Biochemist: What is the target, and where does the binder sit?

Structural biologist: The target is HypA, a bacterial hydrogenase maturation factor. The site consists of a strand near its C-terminus and the face of a neighboring helix. All the structures and binding effects we discuss are computed, not measured.

Biochemist: This is the target sequence: MRDLRSGGGVMDEHEVASQVLAAVDNAAYRNSATRISTVHLAIGGRRVLDLNRLQSAFAVAARGTVAEGAQLSVKVLPVRHRCRNCGNNFEASPADCACPACGHPHTEMIGGEELQLLDMELADVA

And this is the starting design, a 94-residue minibinder: MEGKKRIRSIRIRFLYTYDKDGNIIAIEVEVTTTARDEDDGGDYVEREKTDYVRIVIDSNGIIPEYLNADDEDYKDVLFTAIELALLVLRLYKR

Predicted structure:
Amino acid sequence: MRDLRSGGGVMDEHEVASQVLAAVDNAAYRNSATRISTVHLAIGGRRVLDLNRLQSAFAVAARGTVAEGAQLSVKVLPVRHRCRNCGNNFEASPADCACPACGHPHTEMIGGEELQLLDMELADVA
Amino acid sequence: MEGKKRIRSIRIRFLYTYDKDGNIIAIEVEVTTTARDEDDGGDYVEREKTDYVRIVIDSNGIIPEYLNADDEDYKDVLFTAIELALLVLRLYKR
């Protein structure tokens, strides 16, 4: 039986959760906020992340911090390409990256690997 | 006589600008602060203020620009927005 978890990217769900938590926790500390109510992320569709695992990892990491109970929401951003022939920018599918405007098969990715904070709310500011 | 503002909540929203290759070249940070004024005892008047910080990214580094940021009561909030924007840039490149 092969371990399907032996390969992977540089940042798994635990690393992402930890990095996001550290950032929002520091923001709360600097502003004397005693609660973080919401955190909203954008994640590019090319990233291999399990959103349920990410939310669980964040909830676990947030225990005992001002982020405990915070709502973590995630928006998945489309994979976007640019045609090398005509310059058209378009949403690509995993199965077909050819340009929908001119049919050219060689296109380059310009979006889909994002890991971004879209918004957050600090609450109960002292 | 100087009234003191009590910040109750801070909402920070990020808007990203990309070049043709998909690199982030600017981040506009919208900071909405809800504050209570202390203009009399027992009564609170809440007000919302929205401020903007624009951060430009180029090959030489990161250049913060303040937009509508003259209020000293909100200076720490704006610095926090800049710090968060810098973190987003580090996470994005991973």

How do they fit together?

Structural biologist: The binder's first strand pairs with the target's strand, with Arg8, Ile10, Ile12 and Phe14 making backbone hydrogen bonds to target Asp124, Leu122, Met120 and Leu118, respectively. The binder's helix lies alongside, resting Leu84 against target Ala23, Ala27, Leu117 and Met120. Each variant is compared with the parent sequence, meaning the best design so far.

Biochemist: What happens with Y16L/Y92Q?

Structural biologist: Predicted binding is weaker, so the parent sequence stays. On the binder's strand, Leu16 still touches target Gln116 but cannot make tyrosine's hydrogen bond to the backbone of target Leu117. On the helix, Tyr92 rests against target Glu114, whereas Gln92 only grazes that region. Losing the hydrogen bond may be costly, but contacts also shift near the binder's N-terminus, and neither change is tested alone.

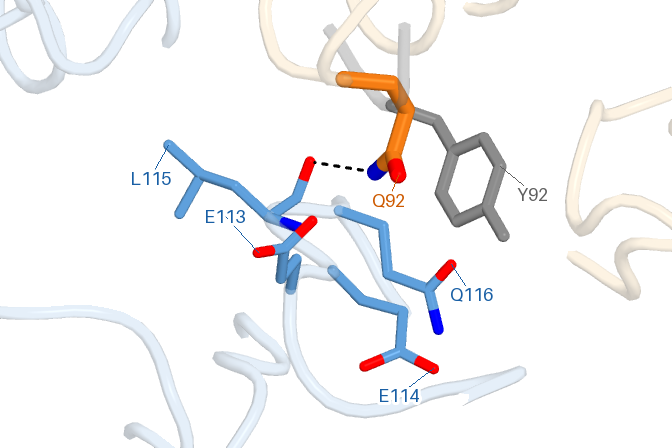
Y92Q is shown with the old side chain in gray, the new one in orange, and target Glu113, Glu114, Leu115 and Gln116 in blue. Here and below, any dashes link polar atoms that lie close in one sampled model; the text follows the consensus of the predictions, so the two can differ.

Biochemist: How does R8G fare?

Structural biologist: Predicted binding is about the same, and the change is not kept. This strand position bonds to target Asp124 through its backbone, which glycine also does, so the arginine side chain seems dispensable.

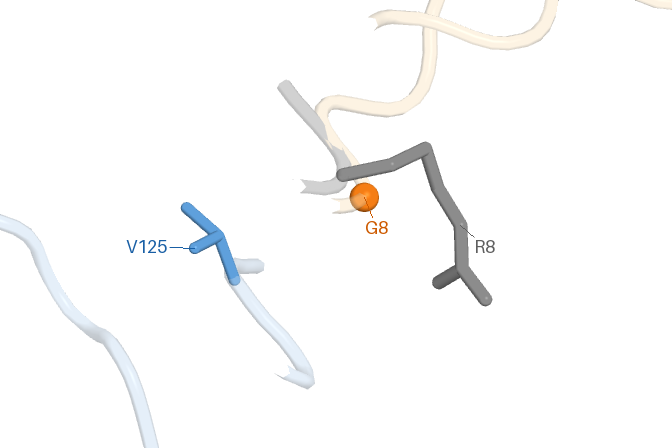
R8G is shown near target Val125.

Biochemist: What about T80D?

Structural biologist: It makes no clear difference to predicted binding, so Thr80 stays. From the binder's helix, threonine touches target Ala27 and hydrogen-bonds to Asn31. Aspartate gives up both and leans against target Arg30, which may be an even trade.

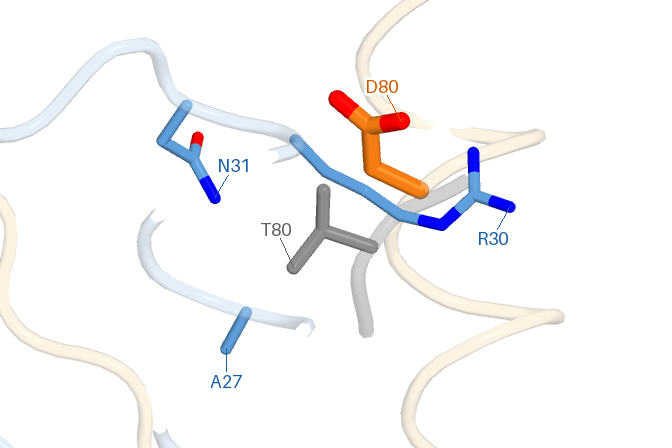
T80D is shown with target Ala27, Arg30 and Asn31.

Biochemist: And I24M?

Structural biologist: Predicted binding holds steady, and the parent sequence is retained. Either side chain at this loop position only brushes target Gln116, so methionine's extra reach appears to find nothing useful.

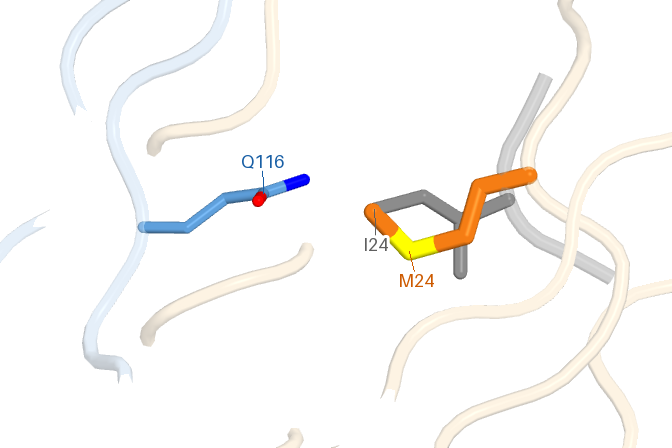
I24M is shown beside target Gln116.

Biochemist: What does the charge reversal R94E do?

Structural biologist: It leaves predicted binding essentially unchanged and is not adopted. This is the binder's C-terminal residue, and in this background neither arginine nor glutamate keeps a consistent contact with the target.

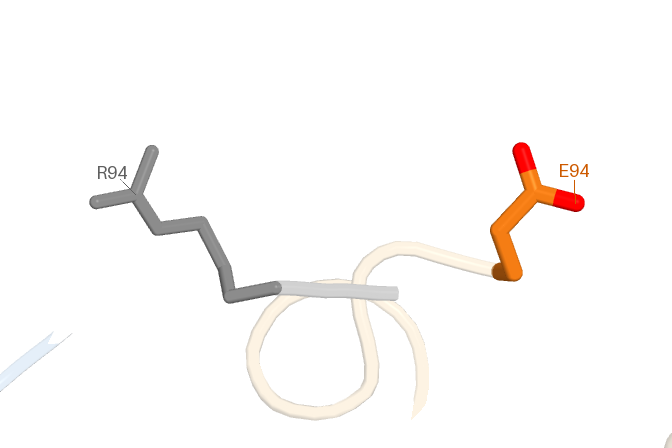
R94E is shown with the old binder laid onto the new pose and no target residue close enough to draw.

Biochemist: How about L91I?

Structural biologist: Predicted binding is similar, so Leu91 remains. Near the end of the binder's helix, leucine meets target Met11, Gln19 and Leu115, while isoleucine just skims Gln19. Binder Tyr92 also shifts from target Glu114 to Leu115. Either that compensates, or leucine's packing contributes little.

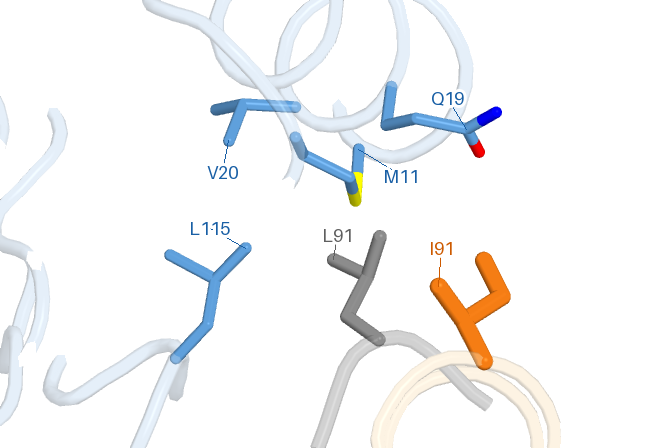
L91I is shown with target Met11, Gln19, Val20 and Leu115.

Biochemist: What comes of I7V/L91F?

Structural biologist: There is no appreciable shift in predicted binding, and neither change is carried forward. On the strand, Val7 touches target Val125 as isoleucine does. Phe91 keeps leucine's packing partners and adds a hydrogen bond from its backbone to target Arg47. The ring seems to fit without offering an advantage.

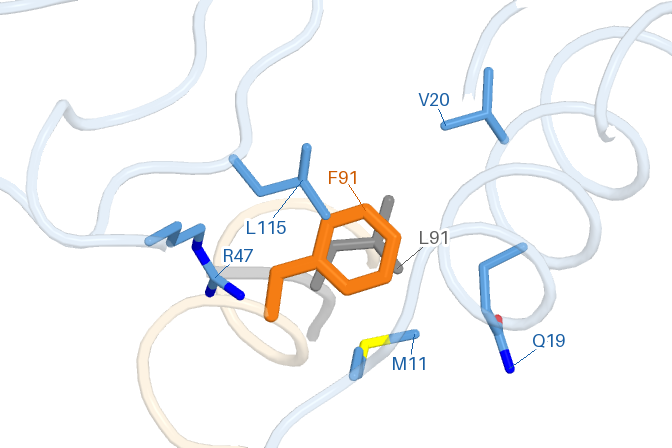
L91F is shown with target Met11, Gln19, Val20, Arg47 and Leu115.

Biochemist: And S9N/D76Q?

Structural biologist: Predicted binding stays level, so both are set aside. Asn9 on the strand turns serine's glancing contact with target Glu121 into a hydrogen bond. Helix position 76 remains at the fringe, near target Asn31, and binder Glu83 stops packing against target Arg30. A surface hydrogen bond competes with water, which may be why the new one brings no evident gain.

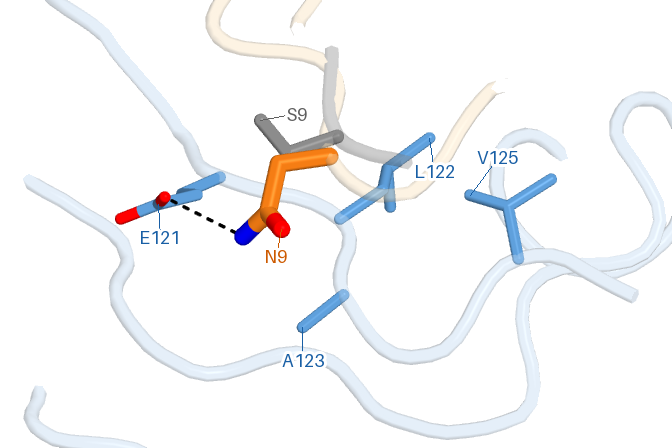
S9N is shown with target Glu121, Leu122, Ala123 and Val125.

Biochemist: What is the result of Y16V/V88Q?

Structural biologist: The pair roughly matches the parent sequence in predicted binding and is not kept. Val16 loses tyrosine's packing against target Gln116 and its hydrogen bond to the Leu117 backbone. On the helix, Gln88 gives up valine's contact with target Gln116, but stays against Leu117 and now hydrogen-bonds to its backbone. One bond may replace the other, which would fit the weaker prediction for Y16L/Y92Q, where that bond has no replacement.

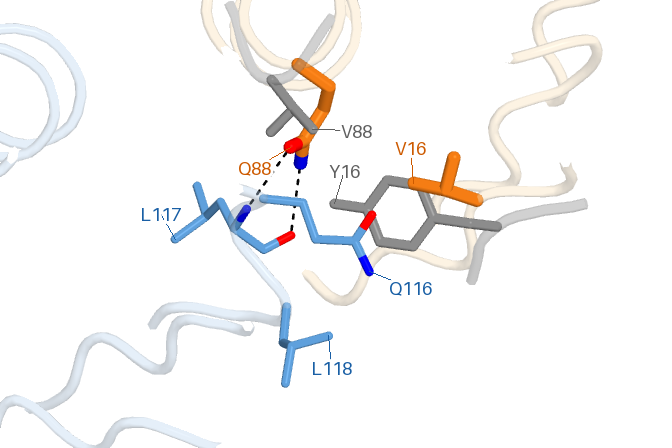
V88Q and Y16V are shown with target Gln116, Leu117 and Leu118.

Biochemist: How does F14V do?

Structural biologist: Predicted binding hardly moves, and Phe14 stays. Valine no longer packs against target Leu118, but keeps the backbone bond to it and the contact with Leu117. Further along the strand, binder Arg8 gains contacts while Ile7 and Ile10 lose some. Strand pairing may matter more here than side-chain size.

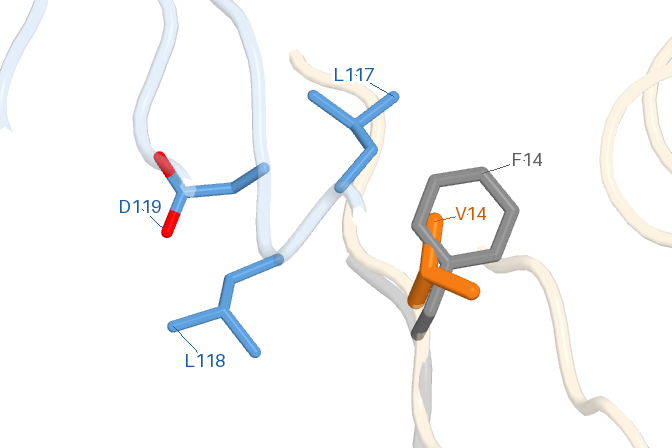
F14V is shown with target Leu117, Leu118 and Asp119.

Biochemist: What about K20Q?

Structural biologist: The change is neutral for predicted binding and is dropped. This loop residue hydrogen-bonds to target Arg82 through its backbone, whether it is lysine or glutamine.

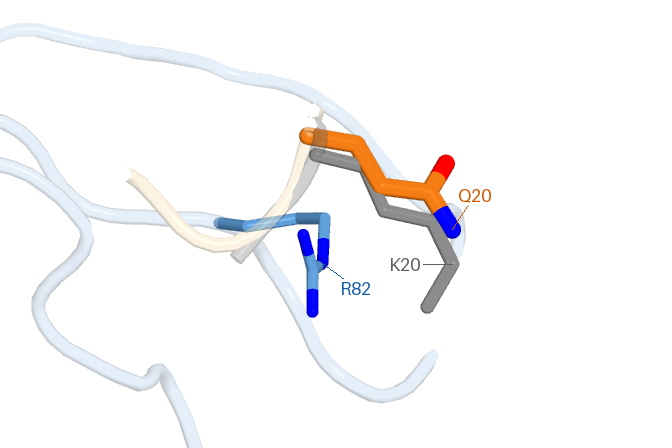
K20Q is shown beside target Arg82.

Biochemist: And V88F?

Structural biologist: Predicted binding is stronger, and this variant becomes the parent sequence. Valine reaches only target Gln116 and Leu117. Phenylalanine keeps those and extends to Val20 and Ala23 on the target's helix. The larger nonpolar side chain probably fills the space between the target's helix and strand, as neither small valine nor polar glutamine can. That apparently outweighs the packing lost between binder Glu83 and target Arg30, and between binder Leu91 and target Leu115.

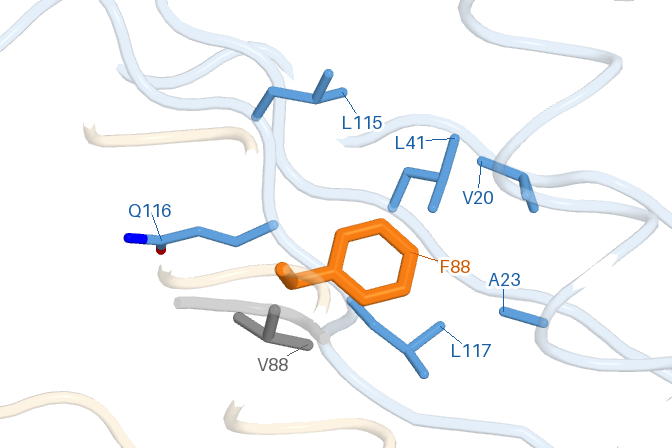
V88F is shown with target Val20, Ala23, Leu41, Leu115, Gln116 and Leu117.

Biochemist: With Phe88 in place, what does I7V do?

Structural biologist: Predicted binding is much the same, so Ile7 is retained. Neither residue holds a stable target contact from this end of the strand. Binder Leu91 regains its contact with target Leu115, with no evident benefit.

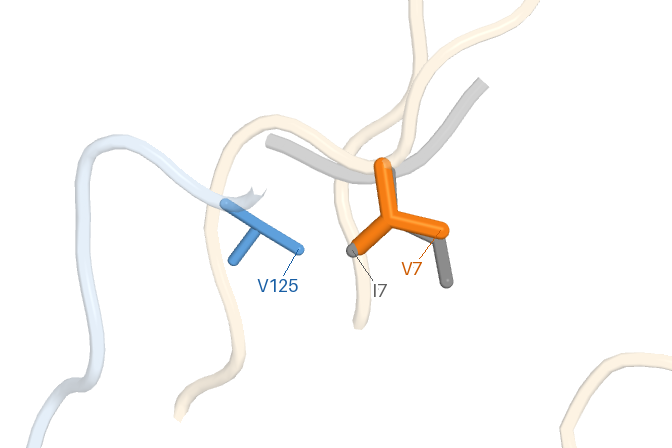
I7V is shown near target Val125.

Biochemist: How does T80D fare in this background?

Structural biologist: It again leaves predicted binding about even, and the parent sequence stands. Asp80 exchanges threonine's contacts with target Ala27 and Asn31 for a salt bridge to Arg30. Binder Glu83 loses its own bridge to that arginine, so the target may simply be swapping acidic partners.

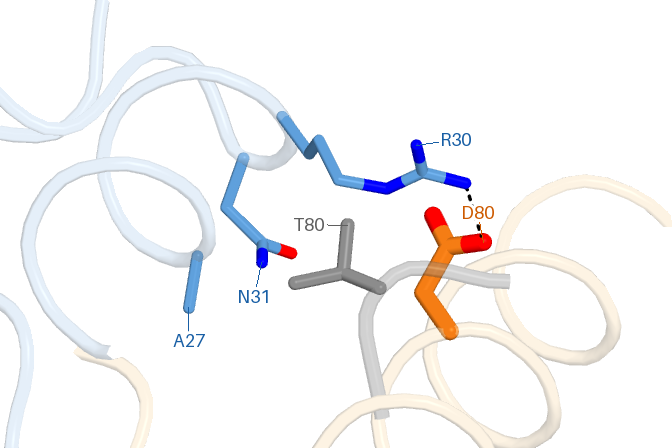
T80D is shown alongside target Ala27, Arg30 and Asn31.

Biochemist: What happens with F14L/I24V?

Structural biologist: Predicted binding is comparable, and neither change is taken up. Like valine at that position, Leu14 keeps the contact with target Leu117 and the backbone bond to Leu118, but loses the ring's packing there. Val24 is as marginal to target Gln116 as isoleucine. Binder Ile12 and Phe88 pick up packing against target Met120 and Leu115, respectively, without a net gain.

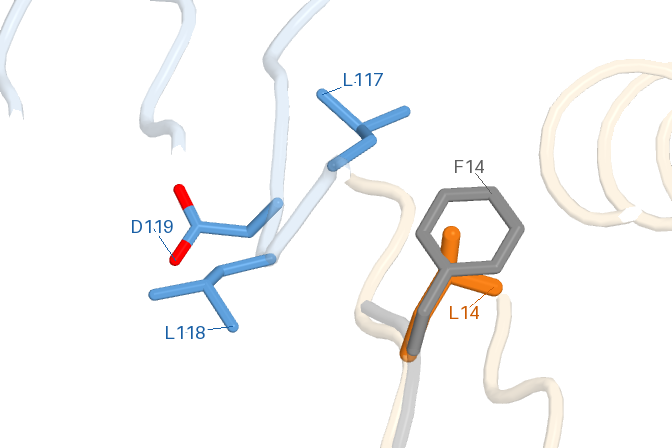
F14L is shown with target Leu117, Leu118 and Asp119.

Biochemist: And T80D/Y92Q?

Structural biologist: Together they give stronger predicted binding, and both are kept. Asp80 leaves target Ala27 and Asn31 to pack against Arg30, taking over the salt bridge from binder Glu83. Gln92 preserves tyrosine's contact with target Glu114, adds packing against Leu115 and hydrogen-bonds to that residue's backbone, while its own backbone bonds to target Arg47. Binder Ile12, Phe88 and Arg94 also gain packing against target Met120, Leu115 and Met11, respectively.

Since T80D alone is neutral, it is tempting to credit Gln92 with anchoring the end of the helix. But Y92Q is never tested alone, and alongside Y16L in the starting background it makes only faint contacts. Its effect may depend on Phe88, Asp80 or Tyr16, so the gain belongs to the pair.

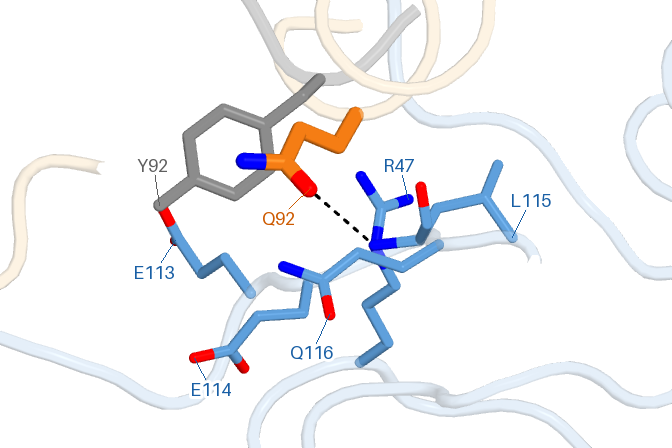
Y92Q is shown with target Arg47, Glu113, Glu114, Leu115 and Gln116.

Biochemist: Which design is best overall?

Structural biologist: The one carrying T80D/V88F/Y92Q. Its predicted binding is stronger than the starting design's, and its interface is modelled with confidence. Its sequence is: MEGKKRIRSIRIRFLYTYDKDGNIIAIEVEVTTTARDEDDGGDYVEREKTDYVRIVIDSNGIIPEYLNADDEDYKDVLFDAIELALLFLRLQKR

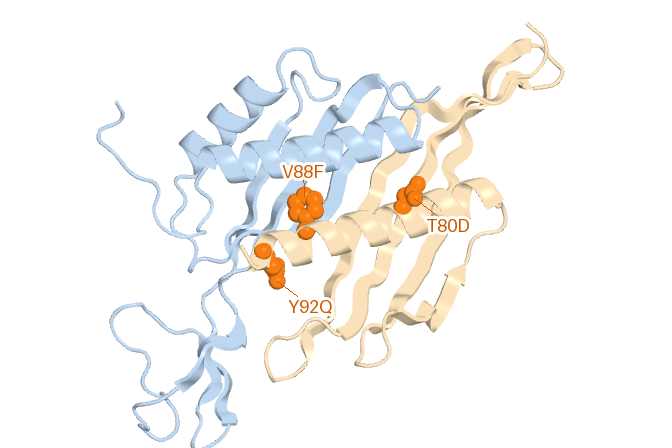
The whole final complex is shown with the target in pale blue, the binder in pale orange, and the side chains that differ from the start as orange spheres.

Biochemist: So what does this target want from a binder?

Structural biologist: The predictions favor a paired strand backed by a helix with a nonpolar face. Binder positions 8, 10, 12 and 14 supply the backbone pairing, and smaller side chains are tolerated at 8 and 14. On the helix, the clearest preference is for a large hydrophobic residue, phenylalanine, at 88, spanning from target Val20 and Ala23 to Leu117. Binder Leu84 and Leu87 pack nearby, though no variant tests them.

Around that core, the predictions favor binder Asp80 and Gln92 in combination, with the acid facing target Arg30 and the amide reaching the backbone of target Leu115. They also suggest keeping a hydrogen-bond partner, such as binder Tyr16, for the backbone of target Leu117, and avoiding its removal without a substitute. Little is expected from merely swapping salt-bridge partners, or from the kinds of change tried at binder positions 7, 9, 20, 24, 76, 91 and 94.